The binder covers a patch of a GIY-YIG domain-containing protein from Treponema succinifaciens where a helix, several strands and nearby loops present hydrophobic side chains among polar and charged ones.

Target sequence: MKYFMVTAKCGHVGNNNYYKGTLFFKANNGKEAARLARERPRVKHDQKDAILSVTEINSIIFEAGRELNHKIHYYTCETVQEQRMYMAEIADNIFVEDWVSEESKKYAKKHSLRNAYNMDPAYESYKNRKYVDYYAA

Starting minibinder, 66 residues: QSEREKLIQEFMDIMSNPGITPEDLKRAEELLDKIRKYMASSGSSSRLIYFQDFLETVIRKLKKKQ

Co-folded model of the target and the binder:
């Protein structure tokens, strides 16, 4: 049994956008780890390019990653409404899909960041913290 | 390209060769210091904060295994 870090395109962050999520799995090989990642509810499992990378790691990195992700609301919230309250935690890691025009990409990126600010009035205080517990499941 | 991107790449390199030895612990601590200094001078971001928290967690776990 080996340990893997998988980066994947995750949804619920606006139309034509994705969150570049970092997930951690025990698996026999990288192919299995990628399959496990696609089975996660928020991963864009219908896209061929949904899995961005698979990296074999040791148990210390795996445990640290799982502990940290348990603190991130995107991974632990139960509803989209709850998730939207914590968009600031992931705002820098939200990207526009590659097939969107360059003009539309500029507008969509600007819009996504504005929505994050508007949904959490305390966002500026949160953004400026040196250390933040991003605790989630 | 940019200093931010270099720090992210160094983080990813450490992930593929995790710190189990005293040398690996030193590498993680040095990178953490670089990230802290970069954010102090150039501004923080949620992505760099994630890497900082990740490194702090890794360092804590490595020290616990002594």
């Amino acid at each position: 049994m080996k340990y893997f870090m998988v980066t994947a395109k995750c949804g619920h962050v606006g139309n034509n956008n994705y969150y570049k999520g970092t997930l951690f799995f025990k698996a026999n090989n990288g192919k299995e780890a990628a399959r496990l990642a696609r089975e996660r509810p928020r991963v864009k499992h219908d896209q061929k390019d949904a899995i961005l990378s698979v990296t074999e790691i040791n148990s210390i990195i795996f445990e640290a990653g799982r502990e940290l992700n348990h603190k991130i609301h995107y991974y632990t919230c139960e509803t989209v409404q709850e998730q939207r309250m914590y968009m600031a935690e992931i705002a820098d890691n939200i990207f526009v899909e590659d097939w969107v025009s360059e003009e539309s990409k500029k507008y969509a990126k600007k819009h996504s960041l504005r929505n994050a600010y508007n949904m959490d009035p305390a966002y500026e205080s949160y953004k400026n913290r040196k250390y933040v517990d991003y605790y989630a499941a | 390209q940019s200093e931010r991107e270099k720090l992210i790449q160094e983080f990813m390199d450490i992930m593929s060769n995790p710190g189990i030895t005293p040398e690996d612990l030193k590498r993680a601590e040095e990178l953490l210091d670089k990230i802290r200094k970069y954010m102090a001078s150039s501004g923080s971001s949620s992505r760099l904060i994630y890497f900082q928290d990740f490194l702090e967690t890794v360092i804590r776990k490595l020290k616990k295994k002594q």

The binder's third helix lies along the target helix bearing Ile60, Ile61, Ala64 and Leu68, while its first helix reaches target Met5 on a strand. All structures and outcomes here are computed predictions, not measurements. Each mutant is built on and compared with the working design, the best one so far.

## Mutant 1: F54L

Phe54, in the binder's third helix, rests against target Phe24, Ile61, Ala64, Gly65 and Leu68. If F54L is made, binding to the target is likely to be better. Leucine keeps Phe24 and Ala64, while binder Ile20, Arg47 and Tyr50 gain contacts with target Ile61, Asn93 and Thr22, respectively. Removing the bulky ring may let the surrounding surfaces settle together. This becomes the working design.

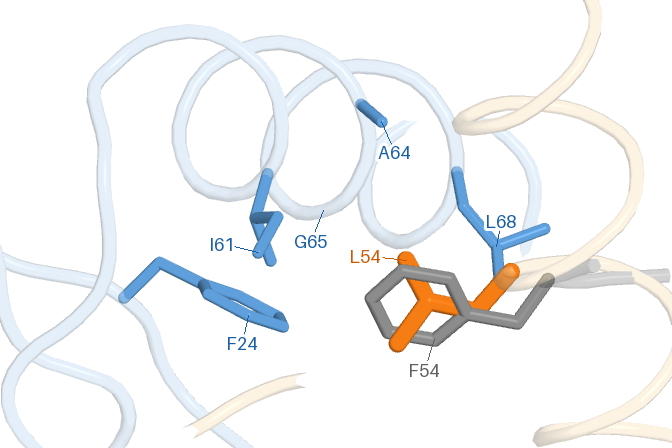
F54L, with the old side chain gray, the new one orange, and target Phe24, Ile61, Ala64, Gly65 and Leu68 blue. Dashes in these pictures mark polar contacts in a single prediction; a bond that most other predictions lack is treated as absent in the text.

## Mutant 2: M12S/M39G

Met12, in the binder's first helix, leans on target Met5; Met39, in the second, has no stable target contact. In the M12S/M39G variant, recognition of the target is predicted to be intact. Ser12 only grazes target Met5 and Thr55, and contacts with target Ile61 and Glu89 are lost elsewhere, apparently at little cost. The working design stays.

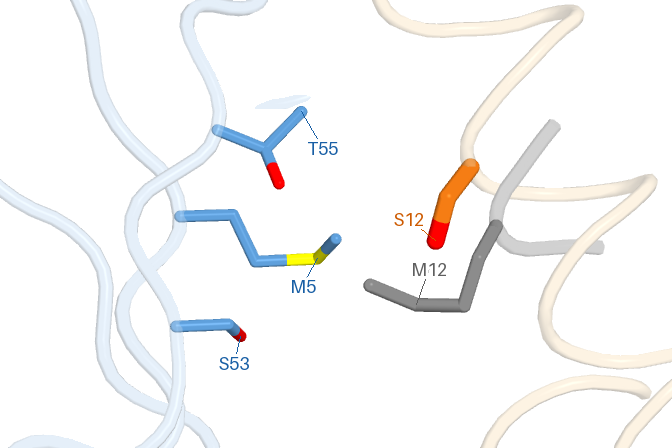
M12S beside target Met5, Ser53 and Thr55.

## Mutant 3: P18Y/L54V/K65Y

The backbone of binder loop residue Pro18 hydrogen-bonds to target Asn58. In the third helix, Leu54 meets target Phe24 and Ala64, and Lys65 meets target Ile60. P18Y/L54V/K65Y appears highly detrimental to predicted binding. No reliable bound arrangement emerges, so new contacts cannot be read. Valine's short reach and low helix propensity could contribute, but so could either tyrosine. The changes are dropped.

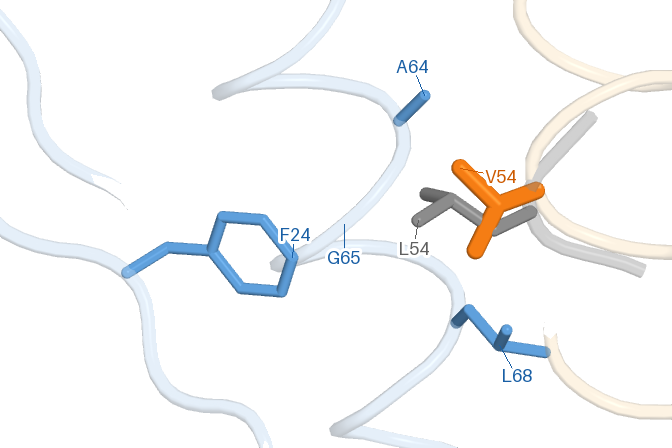
L54V with target Phe24, Ala64, Gly65 and Leu68.

## Mutant 4: I49V/L54M/K65R

Along the binder's third helix, Ile49 has no lasting partner, Leu54 touches target Phe24 and Ala64, and Lys65 touches target Ile60. For this variant, the modelled interface binds worse. Met54 additionally reaches target Gly65 and Leu68, and Arg65 keeps Ile60 while forming a salt bridge with target Glu63. Methionine may restore some of phenylalanine's crowding, though its effect is not isolated. Nothing is kept.

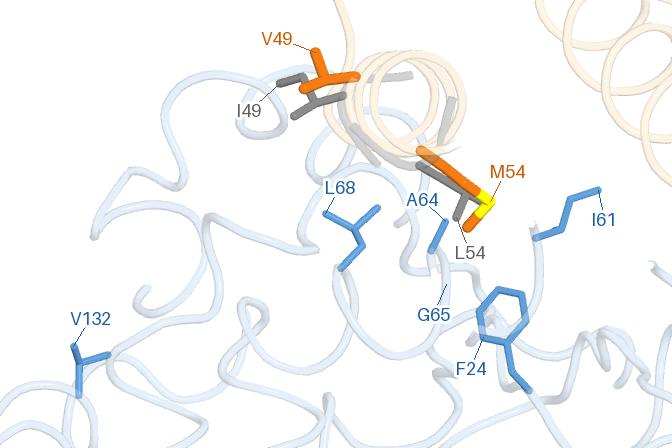
L54M and I49V with target Phe24, Ile61, Ala64, Gly65, Leu68 and Val132.

## Mutant 5: S16A

Ser16, in the binder's first helix, brushes target Thr55 and Glu56. S16A has essentially no effect on predicted binding. Alanine skims the same residues and target Ile57, suggesting that the hydroxyl contributes little. The working design keeps serine.

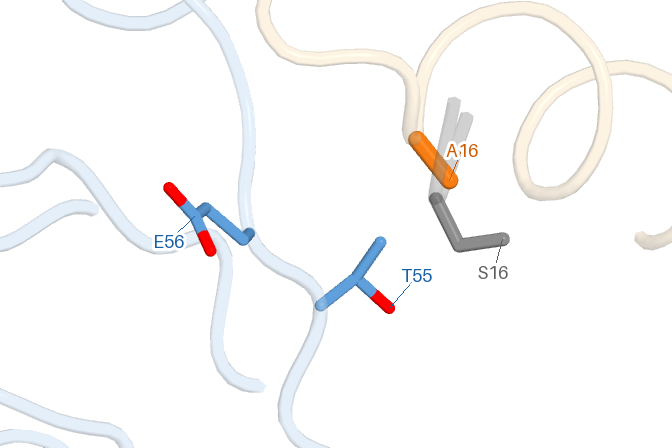
S16A near target Thr55 and Glu56.

## Mutant 6: I20L

Binder loop residue Ile20 sits against target Asn58 and Ile61. If I20L is made, binding is likely to be comparable. Leucine keeps Asn58 and trades Ile61 for target Ile60, plausibly an even exchange of hydrophobic contact. The change is not adopted.

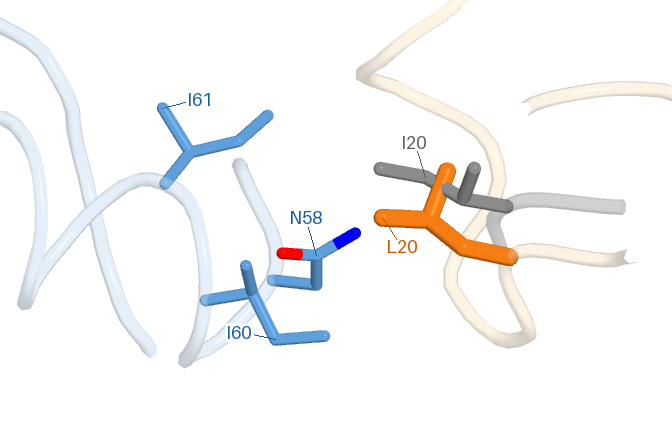
I20L with target Asn58, Ile60 and Ile61.

## Mutant 7: M15R/N17K

In the binder's first helix, Met15 contacts target Ile61 and Asn17 just reaches target Asn58. In the M15R/N17K variant, recognition is expected to be intact. Arg15 lies against target Thr55 and Ile57 and makes a backbone-to-backbone hydrogen bond with Asn58, which Lys17 only grazes. These gains may offset losses elsewhere: binder Ile20 leaves Asn58 and Ile61, and binder Ser46 releases target Glu89. Neither change is retained.

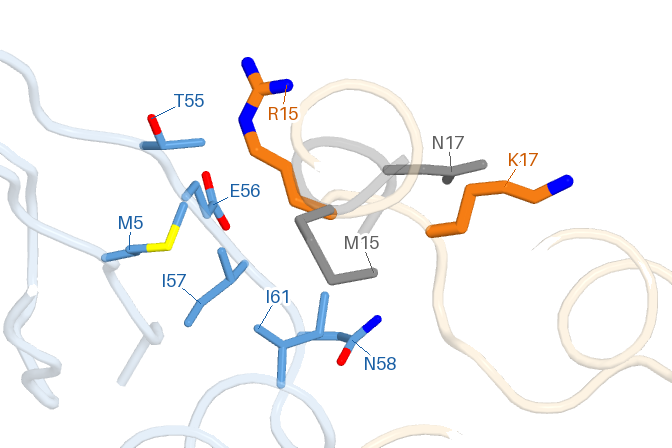
M15R/N17K among target Met5, Thr55, Ile57, Asn58 and Ile61.

## Mutant 8: S46E/F51L

Ser46, in a binder loop, hydrogen-bonds to target Asp92 and the Glu89 backbone; Phe51, in the third helix, lightly touches target Thr22. For this variant, the modelled interface binds about the same. Glu46 hydrogen-bonds to target Tyr19 and Asn93 and rests against Ile90. Binder Asn17 gains a backbone bond to target Asn58, while binder Ile20 loses target Ile61. One polar network seems to substitute for another, and the working design stands.

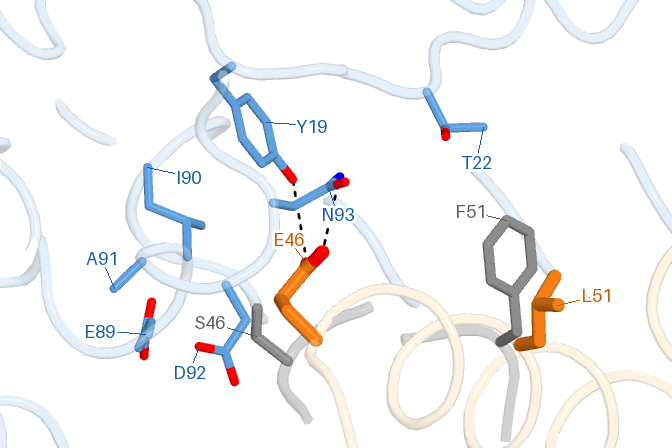
S46E/F51L with target Tyr19, Thr22 and Glu89 through Asn93.

## Mutant 9: F51N/K65R

Binder Phe51 skims target Thr22, and binder Lys65 lies on target Ile60. F51N/K65R improves predicted binding. Asn51 has no stable target contact, and Arg65 stays on Ile60. Elsewhere, binder Met15 gains target Met5 and binder Ile20 loses target Ile61. These contacts do not explain the gain, and neither change can be credited alone. Both enter the working design.

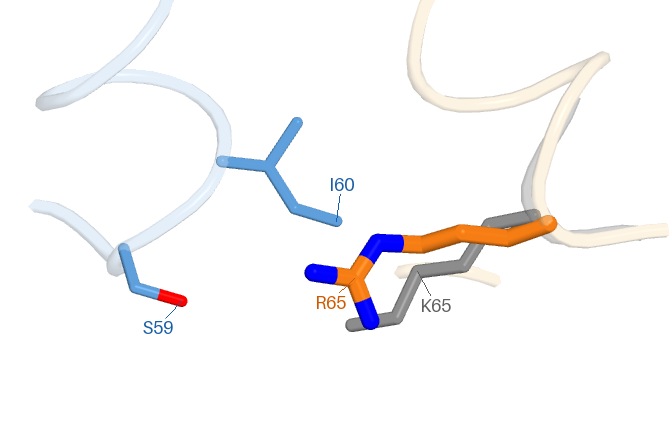
K65R beside target Ser59 and Ile60.

## Mutant 10: I49T/E56P

Neither Ile49 nor Glu56, both in the binder's third helix, consistently touches the target. If I49T/E56P is made, binding is likely to be much poorer. Thr49 grazes target Asn93, Pro56 finds no partner, and the binder shifts. Despite some new contacts, binder Met15 loses target Met5 and binder Leu54 loses target Leu68. Proline lacks the amide hydrogen a helix needs, so it probably distorts the main binding helix. The pair is discarded.

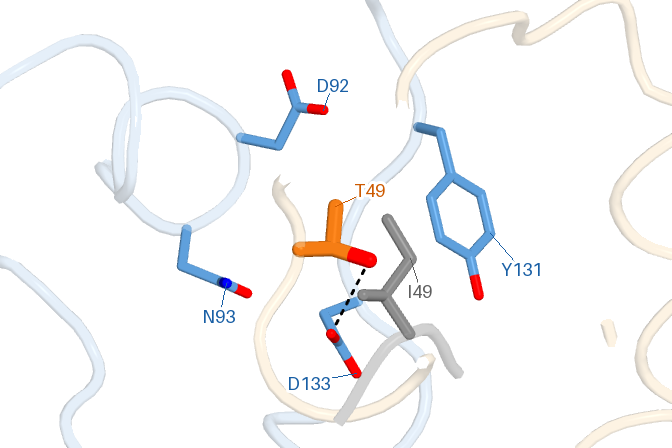
I49T in an overlay of the two binders, with target Asp92, Asn93, Tyr131 and Asp133.

## Mutant 11: S16P/K61S/L62R

Binder Ser16 brushes target Thr55 and Glu56. In the third helix, Lys61 lies across target Glu63 and Ala64 and forms a salt bridge with Glu67, while binder Leu62 covers target Ile60. In this variant, predicted recognition is far poorer. Pro16 contacts Thr55 and Arg62 still reaches Ile60, but Ser61 loses all of lysine's partners. That loss, a charge against Ile60 and a proline in the first helix are all plausible causes. None is carried forward.

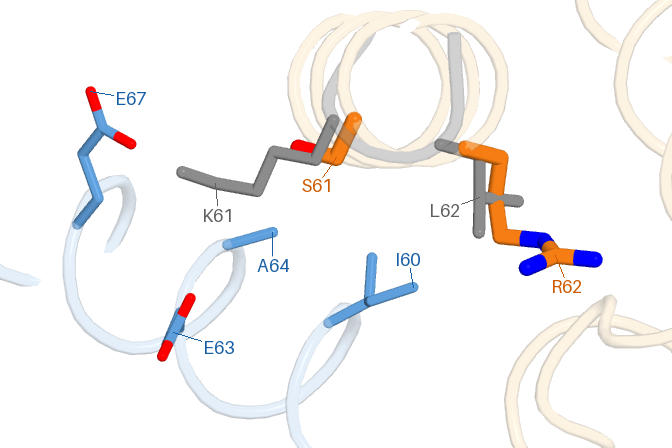
K61S and L62R facing target Ile60, Glu63, Ala64 and Glu67.

## Mutant 12: R47K

Binder loop residue Arg47 makes glancing contact with target Lys20, Thr22 and Asn93. R47K appears detrimental to predicted binding. Lys47 still skims Thr22 and Asn93, so the contacts explain little. Lysine's more concentrated positive charge may be less welcome near target Lys20. Arginine stays.

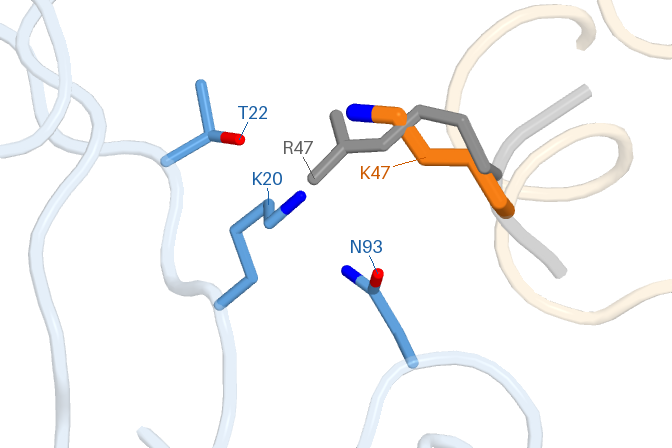
R47K near target Lys20, Thr22 and Asn93.

## Mutant 13: S46N/L54M

Binder Ser46 hydrogen-bonds to target Asp92 and Tyr134, and binder Leu54 contacts target Ala64 and Leu68. For this variant, the modelled interface binds far worse. Asn46 keeps the backbone bond to Asp92 and reaches target Ala88 and Glu89, but loses Tyr134 and the side-chain bond to Asp92. Met54 spreads onto target Phe24, Ile61 and Gly65. Both methionine mutants fare worse, which suggests a poor fit at 54, although neither isolates it. The working design is unchanged.

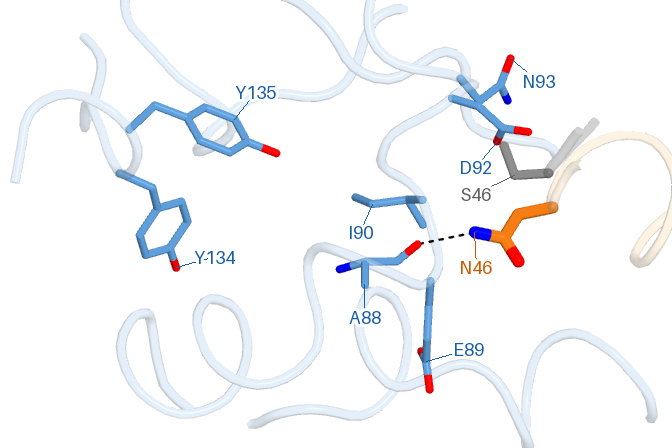
S46N with target Ala88, Glu89, Asp92, Asn93 and Tyr134.

## Mutant 14: M39L

Met39, in the binder's second helix, has no persistent target contact. M39L weakens predicted binding. Leucine has none either, so the contacts offer no explanation; an effect on the binder's own packing is possible. Methionine is kept.

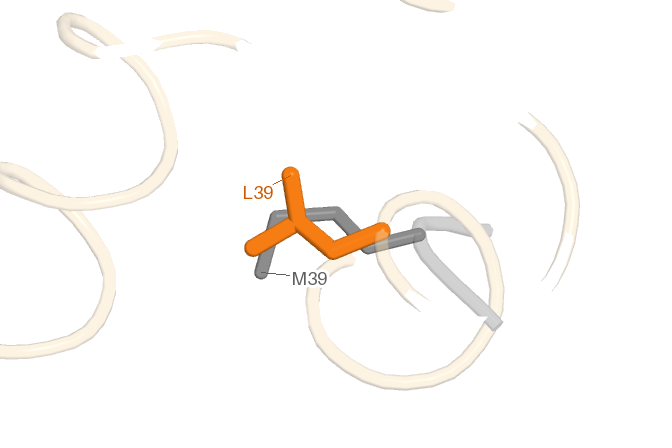
M39L, with no target residue close enough to draw.

## Mutant 15: P18G/R47E/I49V

Binder Pro18 grazes target Asn58, binder Arg47 grazes target Lys20, Thr22 and Asn93, and binder Ile49 has no steady partner. If P18G/R47E/I49V is made, binding is likely to be better. Glu47 forms a salt bridge with Lys20 and a backbone hydrogen bond to Asn93. The Gly18 backbone bonds to Asn58, and Val49 brushes target Asp92. Binder Ser44 also bonds to Asp92, and binder Ser46 meets target Phe95. Complementing Lys20's charge is an attractive explanation, but no change is isolated. All three join the working design.

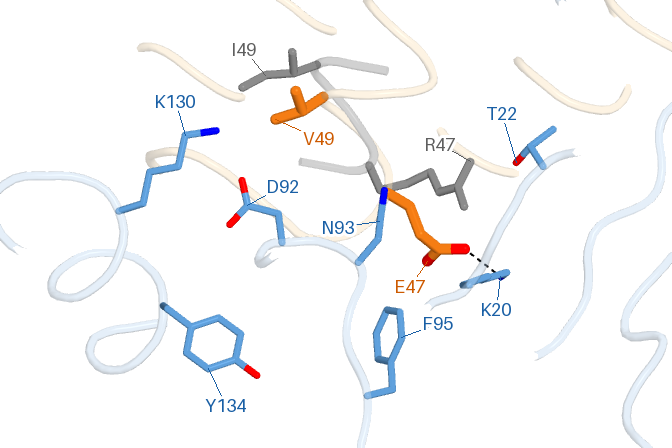
R47E and I49V with target Lys20, Thr22, Asp92, Asn93 and Phe95.

## Mutant 16: L54F

Binder Leu54 now nestles against target Phe24, Ala64 and Leu68, and L54F restores the starting residue. In this variant, predicted recognition is poorer. The ring adds target Met5, Ile61 and Gly65, but binder Ser44 and Ser46 lose their bonds to target Asp92, and Ser46 leaves target Phe95. As mutant 1 suggests, bulk here seems to cost contacts elsewhere. Leucine remains.

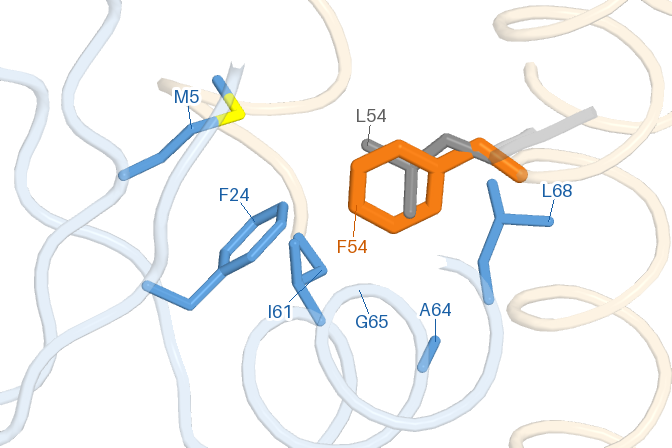
L54F among target Met5, Phe24, Ile61, Ala64, Gly65 and Leu68.

## Mutant 17: I14M/L62D

Ile14, in the binder's first helix, just reaches target Ile61, and binder Leu62 rests on target Ile60. I14M/L62D appears severely detrimental to predicted binding. The binder cannot be placed with confidence. Aspartate is short, charged and costly to bury against isoleucine, making it the likelier cause, though Met14 may contribute. Both are dropped.

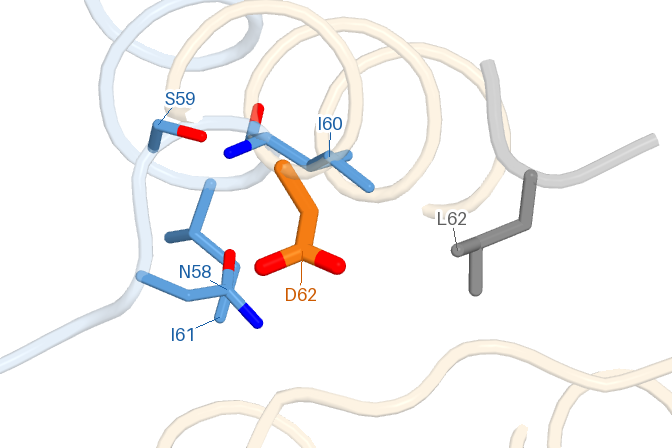
L62D in an overlay of the two binders, with target Asn58, Ser59, Ile60 and Ile61.

## What the predictions favor

The best design is mutant 15, carrying P18G/R47E/I49V/F51N/F54L/K65R. Its interface is confidently modelled, and it is predicted to bind far better than the start.

Final sequence: QSEREKLIQEFMDIMSNGGITPEDLKRAEELLDKIRKYMASSGSSSELVYNQDLLETVIRKLKKRQ

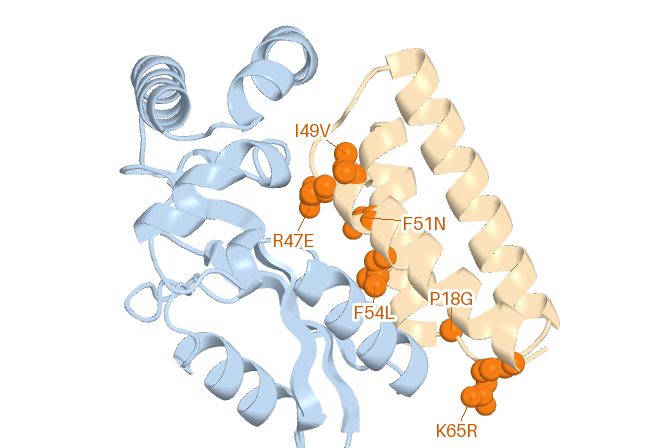
The final complex, with the target pale blue, the binder pale orange and side chains that differ from the start as orange spheres.

The predictions favor an unbroken third helix laid along the target helix. Binder Tyr50 contacts target Thr22, Leu68 and Ile72 and hydrogen-bonds to Asn69, while binder Thr57 and Val58 cover target Ala64 and Ile61, although these positions are untested. The clearest preference is at binder position 54, where leucine beats phenylalanine in two backgrounds despite touching less of the target. Hydrophobic Leu62 appears to suit target Ile60, and the long, positive side chains of binder Arg60 and Lys61 pair with target Glu67.

In the loop before that helix, the favored design has an acid at 47 facing target Lys20, and serines at 44 and 46 bonding to target Asp92. Binder positions 12, 15 and 20 tolerate the substitutions tried.

The predictions disfavor phenylalanine at 54, lysine at 47 and leucine at 39. Less certainly, because the changes come in combinations, they also argue against methionine or valine at 54, proline within the helices, serine at 61 and a charge of either sign at 62.